The target is a putative pre-16S rRNA nuclease from Actinomycetota. Its site is a mostly helical surface with adjoining loops, and the binder is a 112-residue nanobody.

Target sequence: MRVLGLDIGSVRVGVAISDPSGSVAVPRTVLDAKRLFDDPSELKAIVEDEGVGLLVVGLPVTMAGEEGPQADRARSAGDALGAALGVPVEYFDERLTSAEASAAMRSGGVKTRDQRGRIDAAAAALMLQAYLDSRKARRSDGK

Starting binder sequence: EVQLVESGGGLVQAGGSLRLSCVASGITVGDNAMAWYRQPPGNERDWVATIAKQFILYADSVKGRFTVSRDNAKNTLYLQMNSLEPEDTATYYCWDSTNRIWGQGTLVTVSS

In silico complex, binder last:
Amino acid sequence: MRVLGLDIGSVRVGVAISDPSGSVAVPRTVLDAKRLFDDPSELKAIVEDEGVGLLVVGLPVTMAGEEGPQADRARSAGDALGAALGVPVEYFDERLTSAEASAAMRSGGVKTRDQRGRIDAAAAALMLQAYLDSRKARRSDGK
Amino acid sequence: EVQLVESGGGLVQAGGSLRLSCVASGITVGDNAMAWYRQPPGNERDWVATIAKQFILYADSVKGRFTVSRDNAKNTLYLQMNSLEPEDTATYYCWDSTNRIWGQGTLVTVSS
Repeated sequence: MRVLGLDIGSVRVGVAISDPSGSVAVPRTVLDAKRLFDDPSELKAIVEDEGVGLLVVGLPVTMAGEEGPQADRARSAGDALGAALGVPVEYFDERLTSAEASAAMRSGGVKTRDQRGRIDAAAAALMLQAYLDSRKARRSDGK
Repeated sequence: EVQLVESGGGLVQAGGSLRLSCVASGITVGDNAMAWYRQPPGNERDWVATIAKQFILYADSVKGRFTVSRDNAKNTLYLQMNSLEPEDTATYYCWDSTNRIWGQGTLVTVSS
């Protein structure tokens, strides 16, 4: 079962997808946030075409672990998309994503829309990978 | 026990309007993401509209004609359907995201 990871920003939504075994995350695309919430059909097509069975939405909590307005928005957006797409939603604390990889993305010399899109999709993939790794550890497979 | 009961369906002429209601019990309508789906005769269930705390989404086929809303005091979800077309003929279902529960449906028939 493939898992789809979403990094829901105010302007752009980064999209990542897992392999069929749910082990490895890769960047998939970036979507315009306004267009997505105006018409989710592009995301629905990805879910259907790839056989996605779960959405994982990044949750931007504060450094202290509190859910502020950004986290509230992410939860509302994820709930709405999950209902529209007909798939379950889980939320993942973005603080658990690799700090070194996150810092590298933030310090990069992003100059164009295409470069920003690749960074947003890569950020979604890092978040999804952290989720998949944490799920594998909880399943007691010794990994 | 969570229950969703739809009402307001019926026979209407093309171009007409109907308002569907979904009365909920065992949940608070304002807290959950809730949706309307429809199942045309002989077809699969299609998504129509979703309402959540900060977002309202519509399928492209109904945008501009249908409006989803809720009345928290009555614990009721609504679907206002305007400019109805024969292809809107379907059984309409209310859906709750948290419990993943469907109502029993209400039939809408749009005649030409």

All structures and binding outcomes here are predictions, with no measurements behind them. Numbering is sequential along each chain and follows no antibody scheme.

At the start, the binder's CDR2 lies along the target helix that carries Arg73, Ser76, Ala77, Ala80 and Ala83, and reaches across to target Phe37. In the framework, Trp47 rests against target Pro40 and Ala84, while Lys63 forms a salt bridge with target Asp38.

The first design makes the CDR2 edit Gln54Tyr. The glutamine lies against target Arg73 and Ser76, and its backbone hydrogen-bonds to that serine. With Gln54Tyr, interaction with the target is predicted to be strongly favoured. Tyrosine keeps those contacts and adds packing and a hydrogen bond with target Asp72, while binder Lys53 gains packing and a salt bridge with the same aspartate. The ring probably covers more of the helix while placing its hydroxyl by the carboxylate. This becomes the working design.

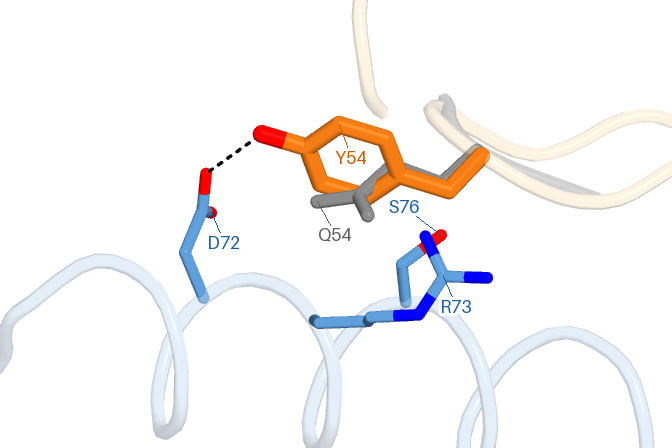
Gln54Tyr beside target Asp72, Arg73 and Ser76, with the old side chain gray, the new one orange and target residues blue. Throughout, dashed lines are the polar contacts of just the one model drawn; some don't hold up in repeat predictions, and the text doesn't count them.

The next design combines Thr50Phe, Ala52Leu and Tyr54Leu in CDR2. Thr50 sits against target Ala80 and Ala83, Ala52 grazes target Ser76 and Ala80, and Tyr54 holds the contacts just described. Together, the edits are predicted to weaken binding greatly, and no reliable pose emerges. Crowding against the helix and loss of the tyrosine could both contribute.

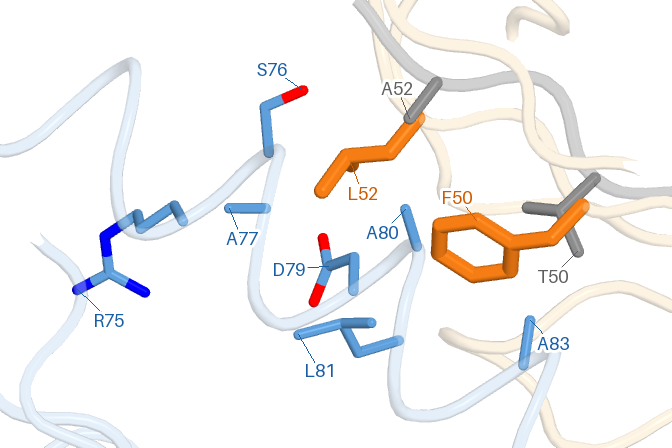
Thr50Phe and Ala52Leu overlaid on the earlier pose, near target Ser76, Ala80 and Ala83.

Thr50Phe is then tried alone, replacing the threonine that meets target Ala80 and Ala83. Predicted binding strength shrinks sharply, and the binder cannot be placed with confidence. Those short alanines let the helix come close, probably leaving no room for a phenyl ring.

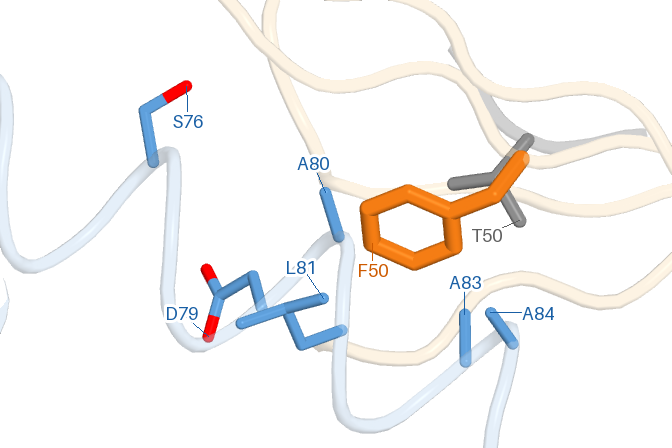
Thr50Phe overlaid on the earlier pose, near target Ala80, Ala83 and Ala84.

Another design joins Ala52Ile and Phe55Val in CDR2 with Trp95Met in CDR3. Ala52 only brushes the helix, Phe55 nestles among target Phe37, Arg73, Ser76 and Ala77, and Trp95 meets target Ala83. This variant is computed to be a much weaker binder than the working design. It has no dependable pose, so lost aromatic packing cannot be separated from added bulk at position 52.

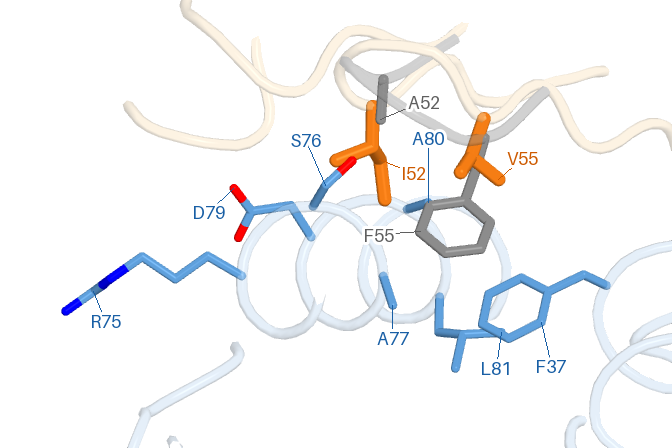
Phe55Val and Ala52Ile overlaid on the earlier pose, near target Phe37, Ser76, Ala77 and Ala80.

Leu57Val shortens a CDR2 side chain that touches target Phe37 and Pro40. Under this edit, the modelled interaction is strongly disfavoured. Valine keeps the proline contact but loses the phenylalanine, suggesting that it is too short to span this hydrophobic patch.

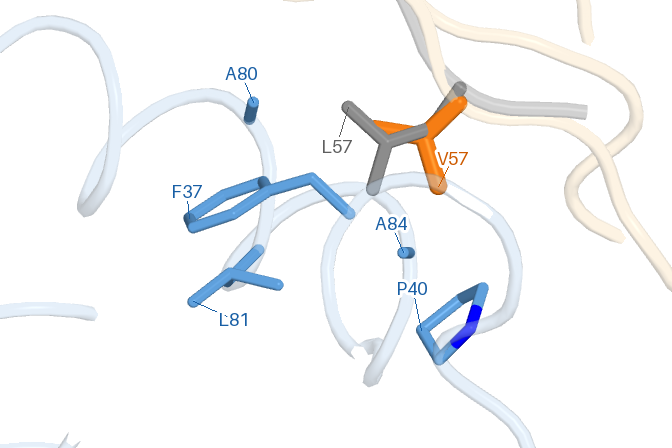
Leu57Val with target Phe37, Pro40 and Ala80.

Thr50Ser and Tyr58Ile come together in CDR2. Thr50 rests on target Ala80 and Ala83, while Tyr58 skims target Asp38 and Pro40. The pair is predicted to weaken binding. Ser50 trades the alanine packing for a hydrogen bond to the backbone of target Ala84, and Ile58 keeps only a faint contact with target Asp38. The new bond may not repay the lost packing, though either edit could be responsible.

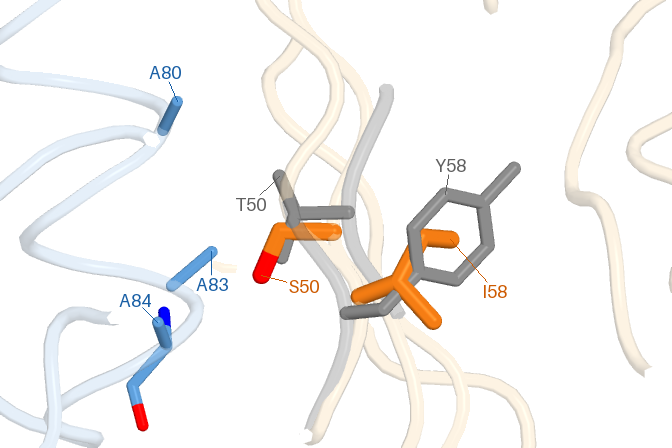
Thr50Ser and Tyr58Ile with target Ala80, Ala83 and Ala84.

The next design pairs Ala35Ile in CDR1 with Leu57Lys. Ala35 lightly touches target Ala83, and Leu57 spans target Phe37 and Pro40. Computed binding strength falls steeply. The binder adopts a different pose, with Lys57 forming a salt bridge to target Asp39 and a hydrogen bond to target Ser41, and Ile35 grazing target Phe37. These polar contacts seem a poor exchange for the original fit, but neither edit is isolated.

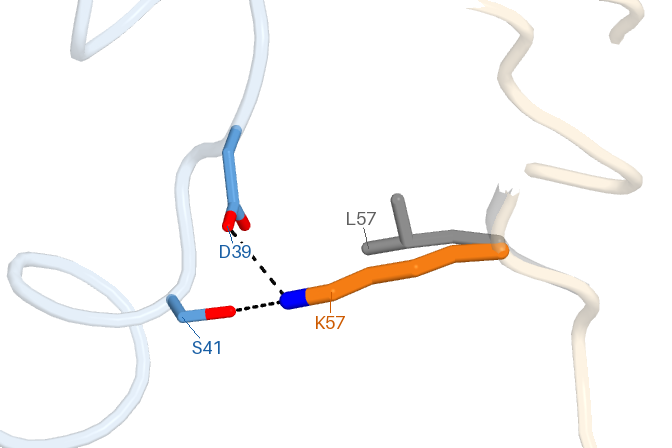
Leu57Lys with target Asp39 and Ser41, the old binder overlaid on the new pose.

Ala52Ile by itself enlarges the residue that just reaches target Ser76 and Ala80. The variant is predicted to be a far weaker binder than the working design, with no trustworthy pose. A branched side chain probably cannot fit so near the helix, which could also suffice to explain the earlier combination containing it.

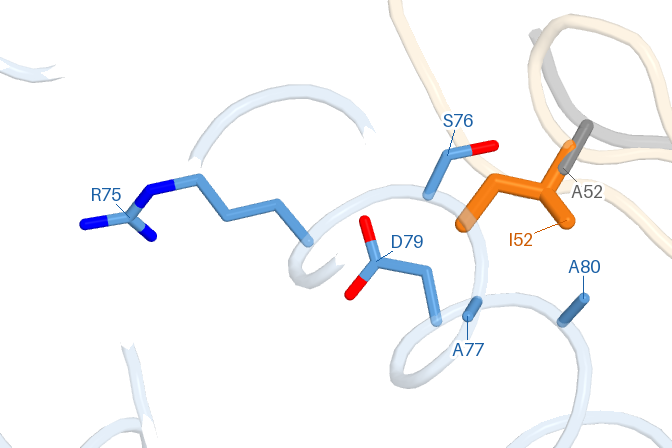
Ala52Ile overlaid on the earlier pose, near target Ser76, Asp79 and Ala80.

Ile56Val and Leu57Ile alter neighbouring CDR2 residues. Ile56 has a glancing contact with target Phe37, while Leu57 presses against that ring and target Pro40. With both edits, interaction is expected to be disfavoured. Val56 retains its light touch, and Ile57 keeps both partners and adds target Ala80, so the contacts do not explain the decline.

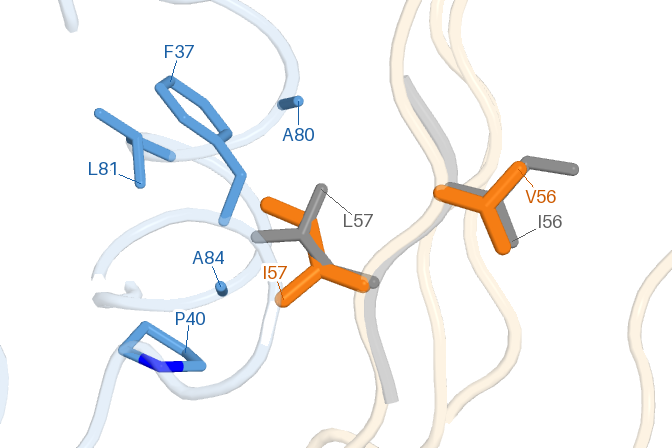
Leu57Ile and Ile56Val with target Phe37, Pro40 and Ala80.

Tyr54Phe and Leu57Pro change the residue bonded to target Asp72 and the one covering target Phe37 and Pro40. They are predicted to weaken binding severely, leaving the pose uncertain. Phenylalanine lacks the hydrogen-bonding hydroxyl, while proline shortens the side chain and may distort the backbone; either could matter.

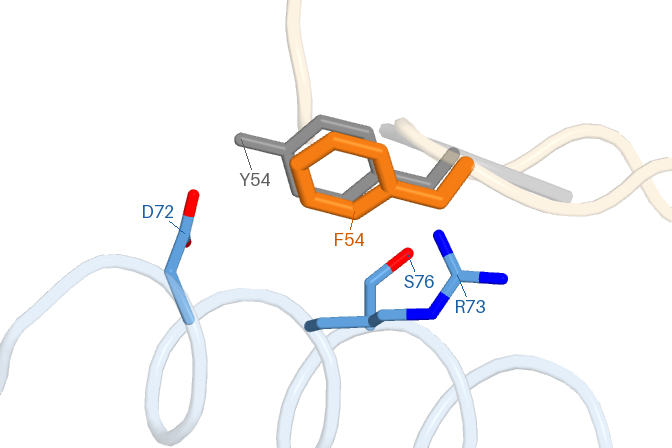
Tyr54Phe with target Asp72, Arg73 and Ser76.

Another design makes Tyr54Leu, Phe55Ile and the CDR3 edit Ser97Asp. The two rings cover the helix around target Arg73 and Ser76, and Ser97 brushes target Asp79. Modelled binding strength shrinks greatly, and no convincing pose is found. Likely causes include losing both rings and bringing a negative charge near the target's aspartate.

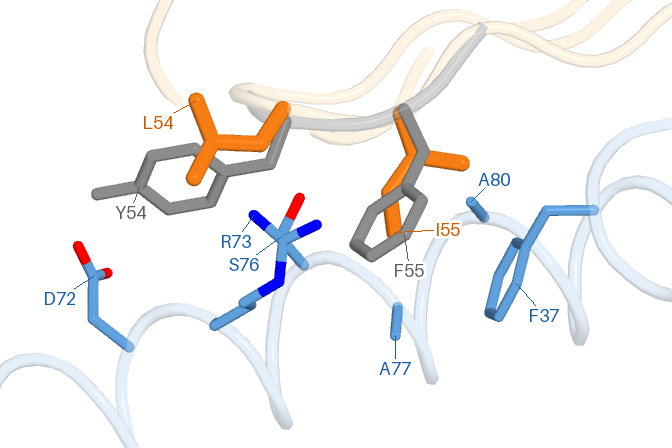
Phe55Ile and Tyr54Leu overlaid on the earlier pose, near target Phe37, Asp72, Arg73 and Ser76.

Ala52Ser and Ser97Asn replace two residues with only marginal contacts, the first with target Ser76 and Ala80, the second with target Asp79. This variant is predicted to be a stronger binder than the working design. Ser52 hydrogen-bonds to the side chain and backbone of target Ser76 and sits against target Ala80. Asn97 bonds to the backbone of target Asp79 and meets target Ala83. Serine seems small enough to fit where isoleucine does not, although the gain cannot be assigned to one edit. Both join Tyr54 in the working design.

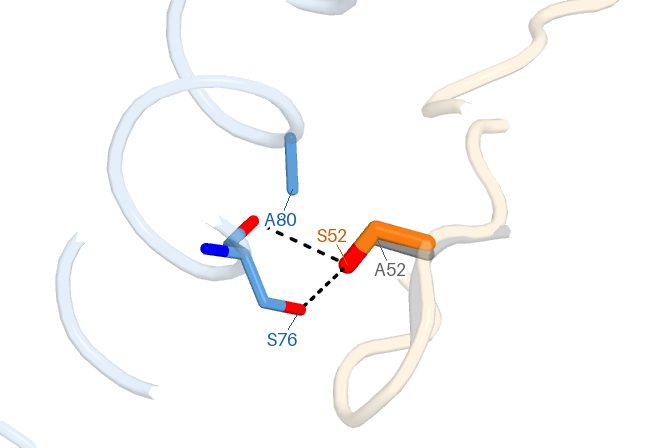
Ala52Ser with target Ser76 and Ala80.

Val29Ile changes a CDR1 residue with no lasting target contact. Under this edit, the predicted interaction is essentially unaffected. Isoleucine also stays off the interface, which probably explains why, although binder Asn97 loses its bond to target Asp79. The edit is not kept.

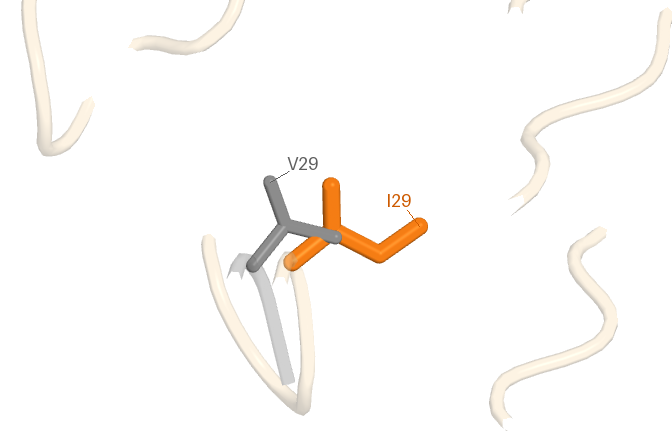
Val29Ile, with no target residue near enough to draw.

Tyr54Arg replaces the ring lying against target Asp72, Arg73 and Ser76. It is computed to weaken binding greatly. Arginine forms a salt bridge with target Asp72, but neither it nor binder Lys53 packs against that residue, and binder Asn97 loses its bond to target Asp79. Charge pairing apparently cannot replace the tyrosine's fit.

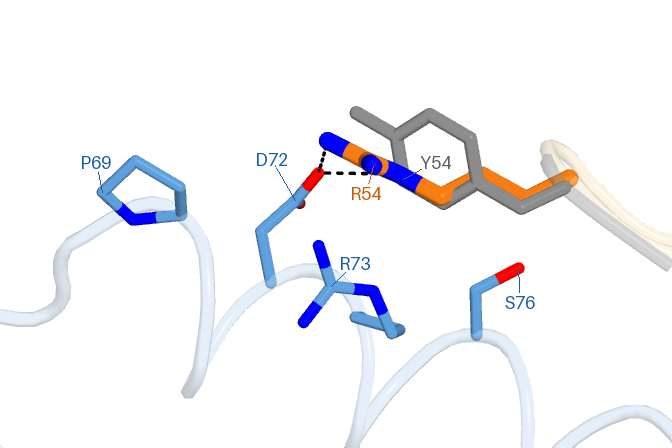
Tyr54Arg with target Pro69, Asp72, Arg73 and Ser76.

The next design combines Thr28Ile and Asn32Arg in CDR1 with Thr98Lys in CDR3. Of the old residues, only Thr98 has even a light contact, with target Asp79. Predicted binding strength grows. Arg32 now grazes that aspartate, while Ile28 and Lys98 make no consistent contact. Binder Asn97 exchanges its bond to target Asp79 for bonds to the backbone of target Gly82 and Val87, and binder Arg100 bonds to the backbone of target Gly86. Binder Lys53 loses its packing against target Asp72. The benefit may be indirect, through a resettled CDR3 or added positive charge near an acidic surface, and no single edit can be credited. All three are kept.

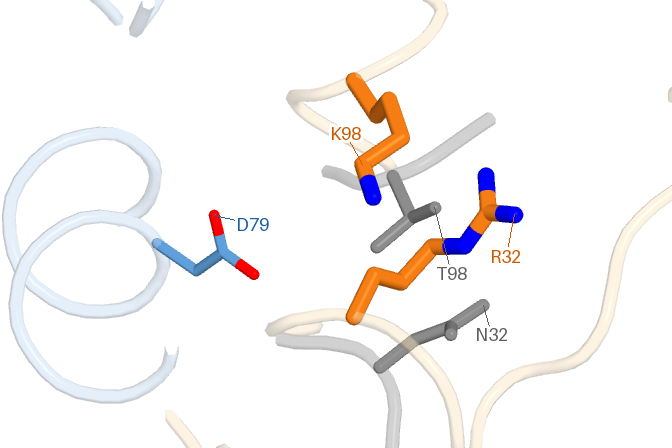
Asn32Arg and Thr98Lys with target Asp79.

This is the best design overall, predicted to bind far better than the start. It carries Thr28Ile, Asn32Arg, Ala52Ser, Gln54Tyr, Ser97Asn and Thr98Lys.

Final binder sequence: EVQLVESGGGLVQAGGSLRLSCVASGIIVGDRAMAWYRQPPGNERDWVATISKYFILYADSVKGRFTVSRDNAKNTLYLQMNSLEPEDTATYYCWDNKNRIWGQGTLVTVSS

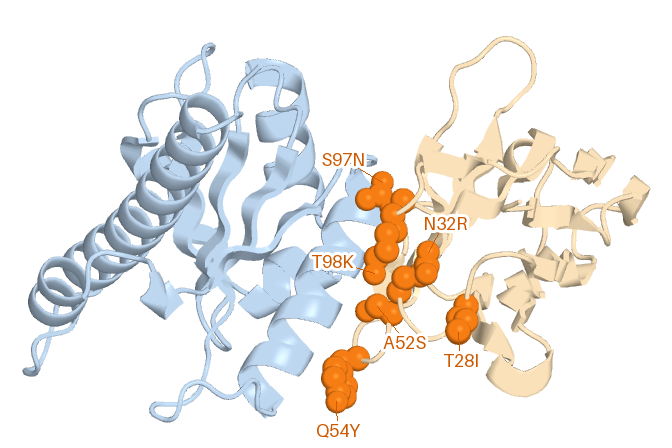
The final complex, with the target pale blue, the binder pale orange and side chains that differ from the start as orange spheres.

Against this target, the predictions favour a CDR2 fitted closely to the helix. The clearest preferences are tyrosine at binder position 54, covering target Asp72, Arg73 and Ser76, and leucine at 57, spanning target Phe37 and Pro40. Binder Phe55 links these patches and looks worth keeping, though it is only replaced alongside other edits. Binder positions 50 and 52 suit compact side chains, threonine and serine in the best design. Near the helix's end, binder Tyr37, Asn97 and Arg100 supply hydrogen bonds to the target backbone, while framework Trp47 and Lys63 keep their original partners. The predictions argue against bulk at 50 or 52, shortening 57, and giving up close packing at 54 or 57 for a salt bridge.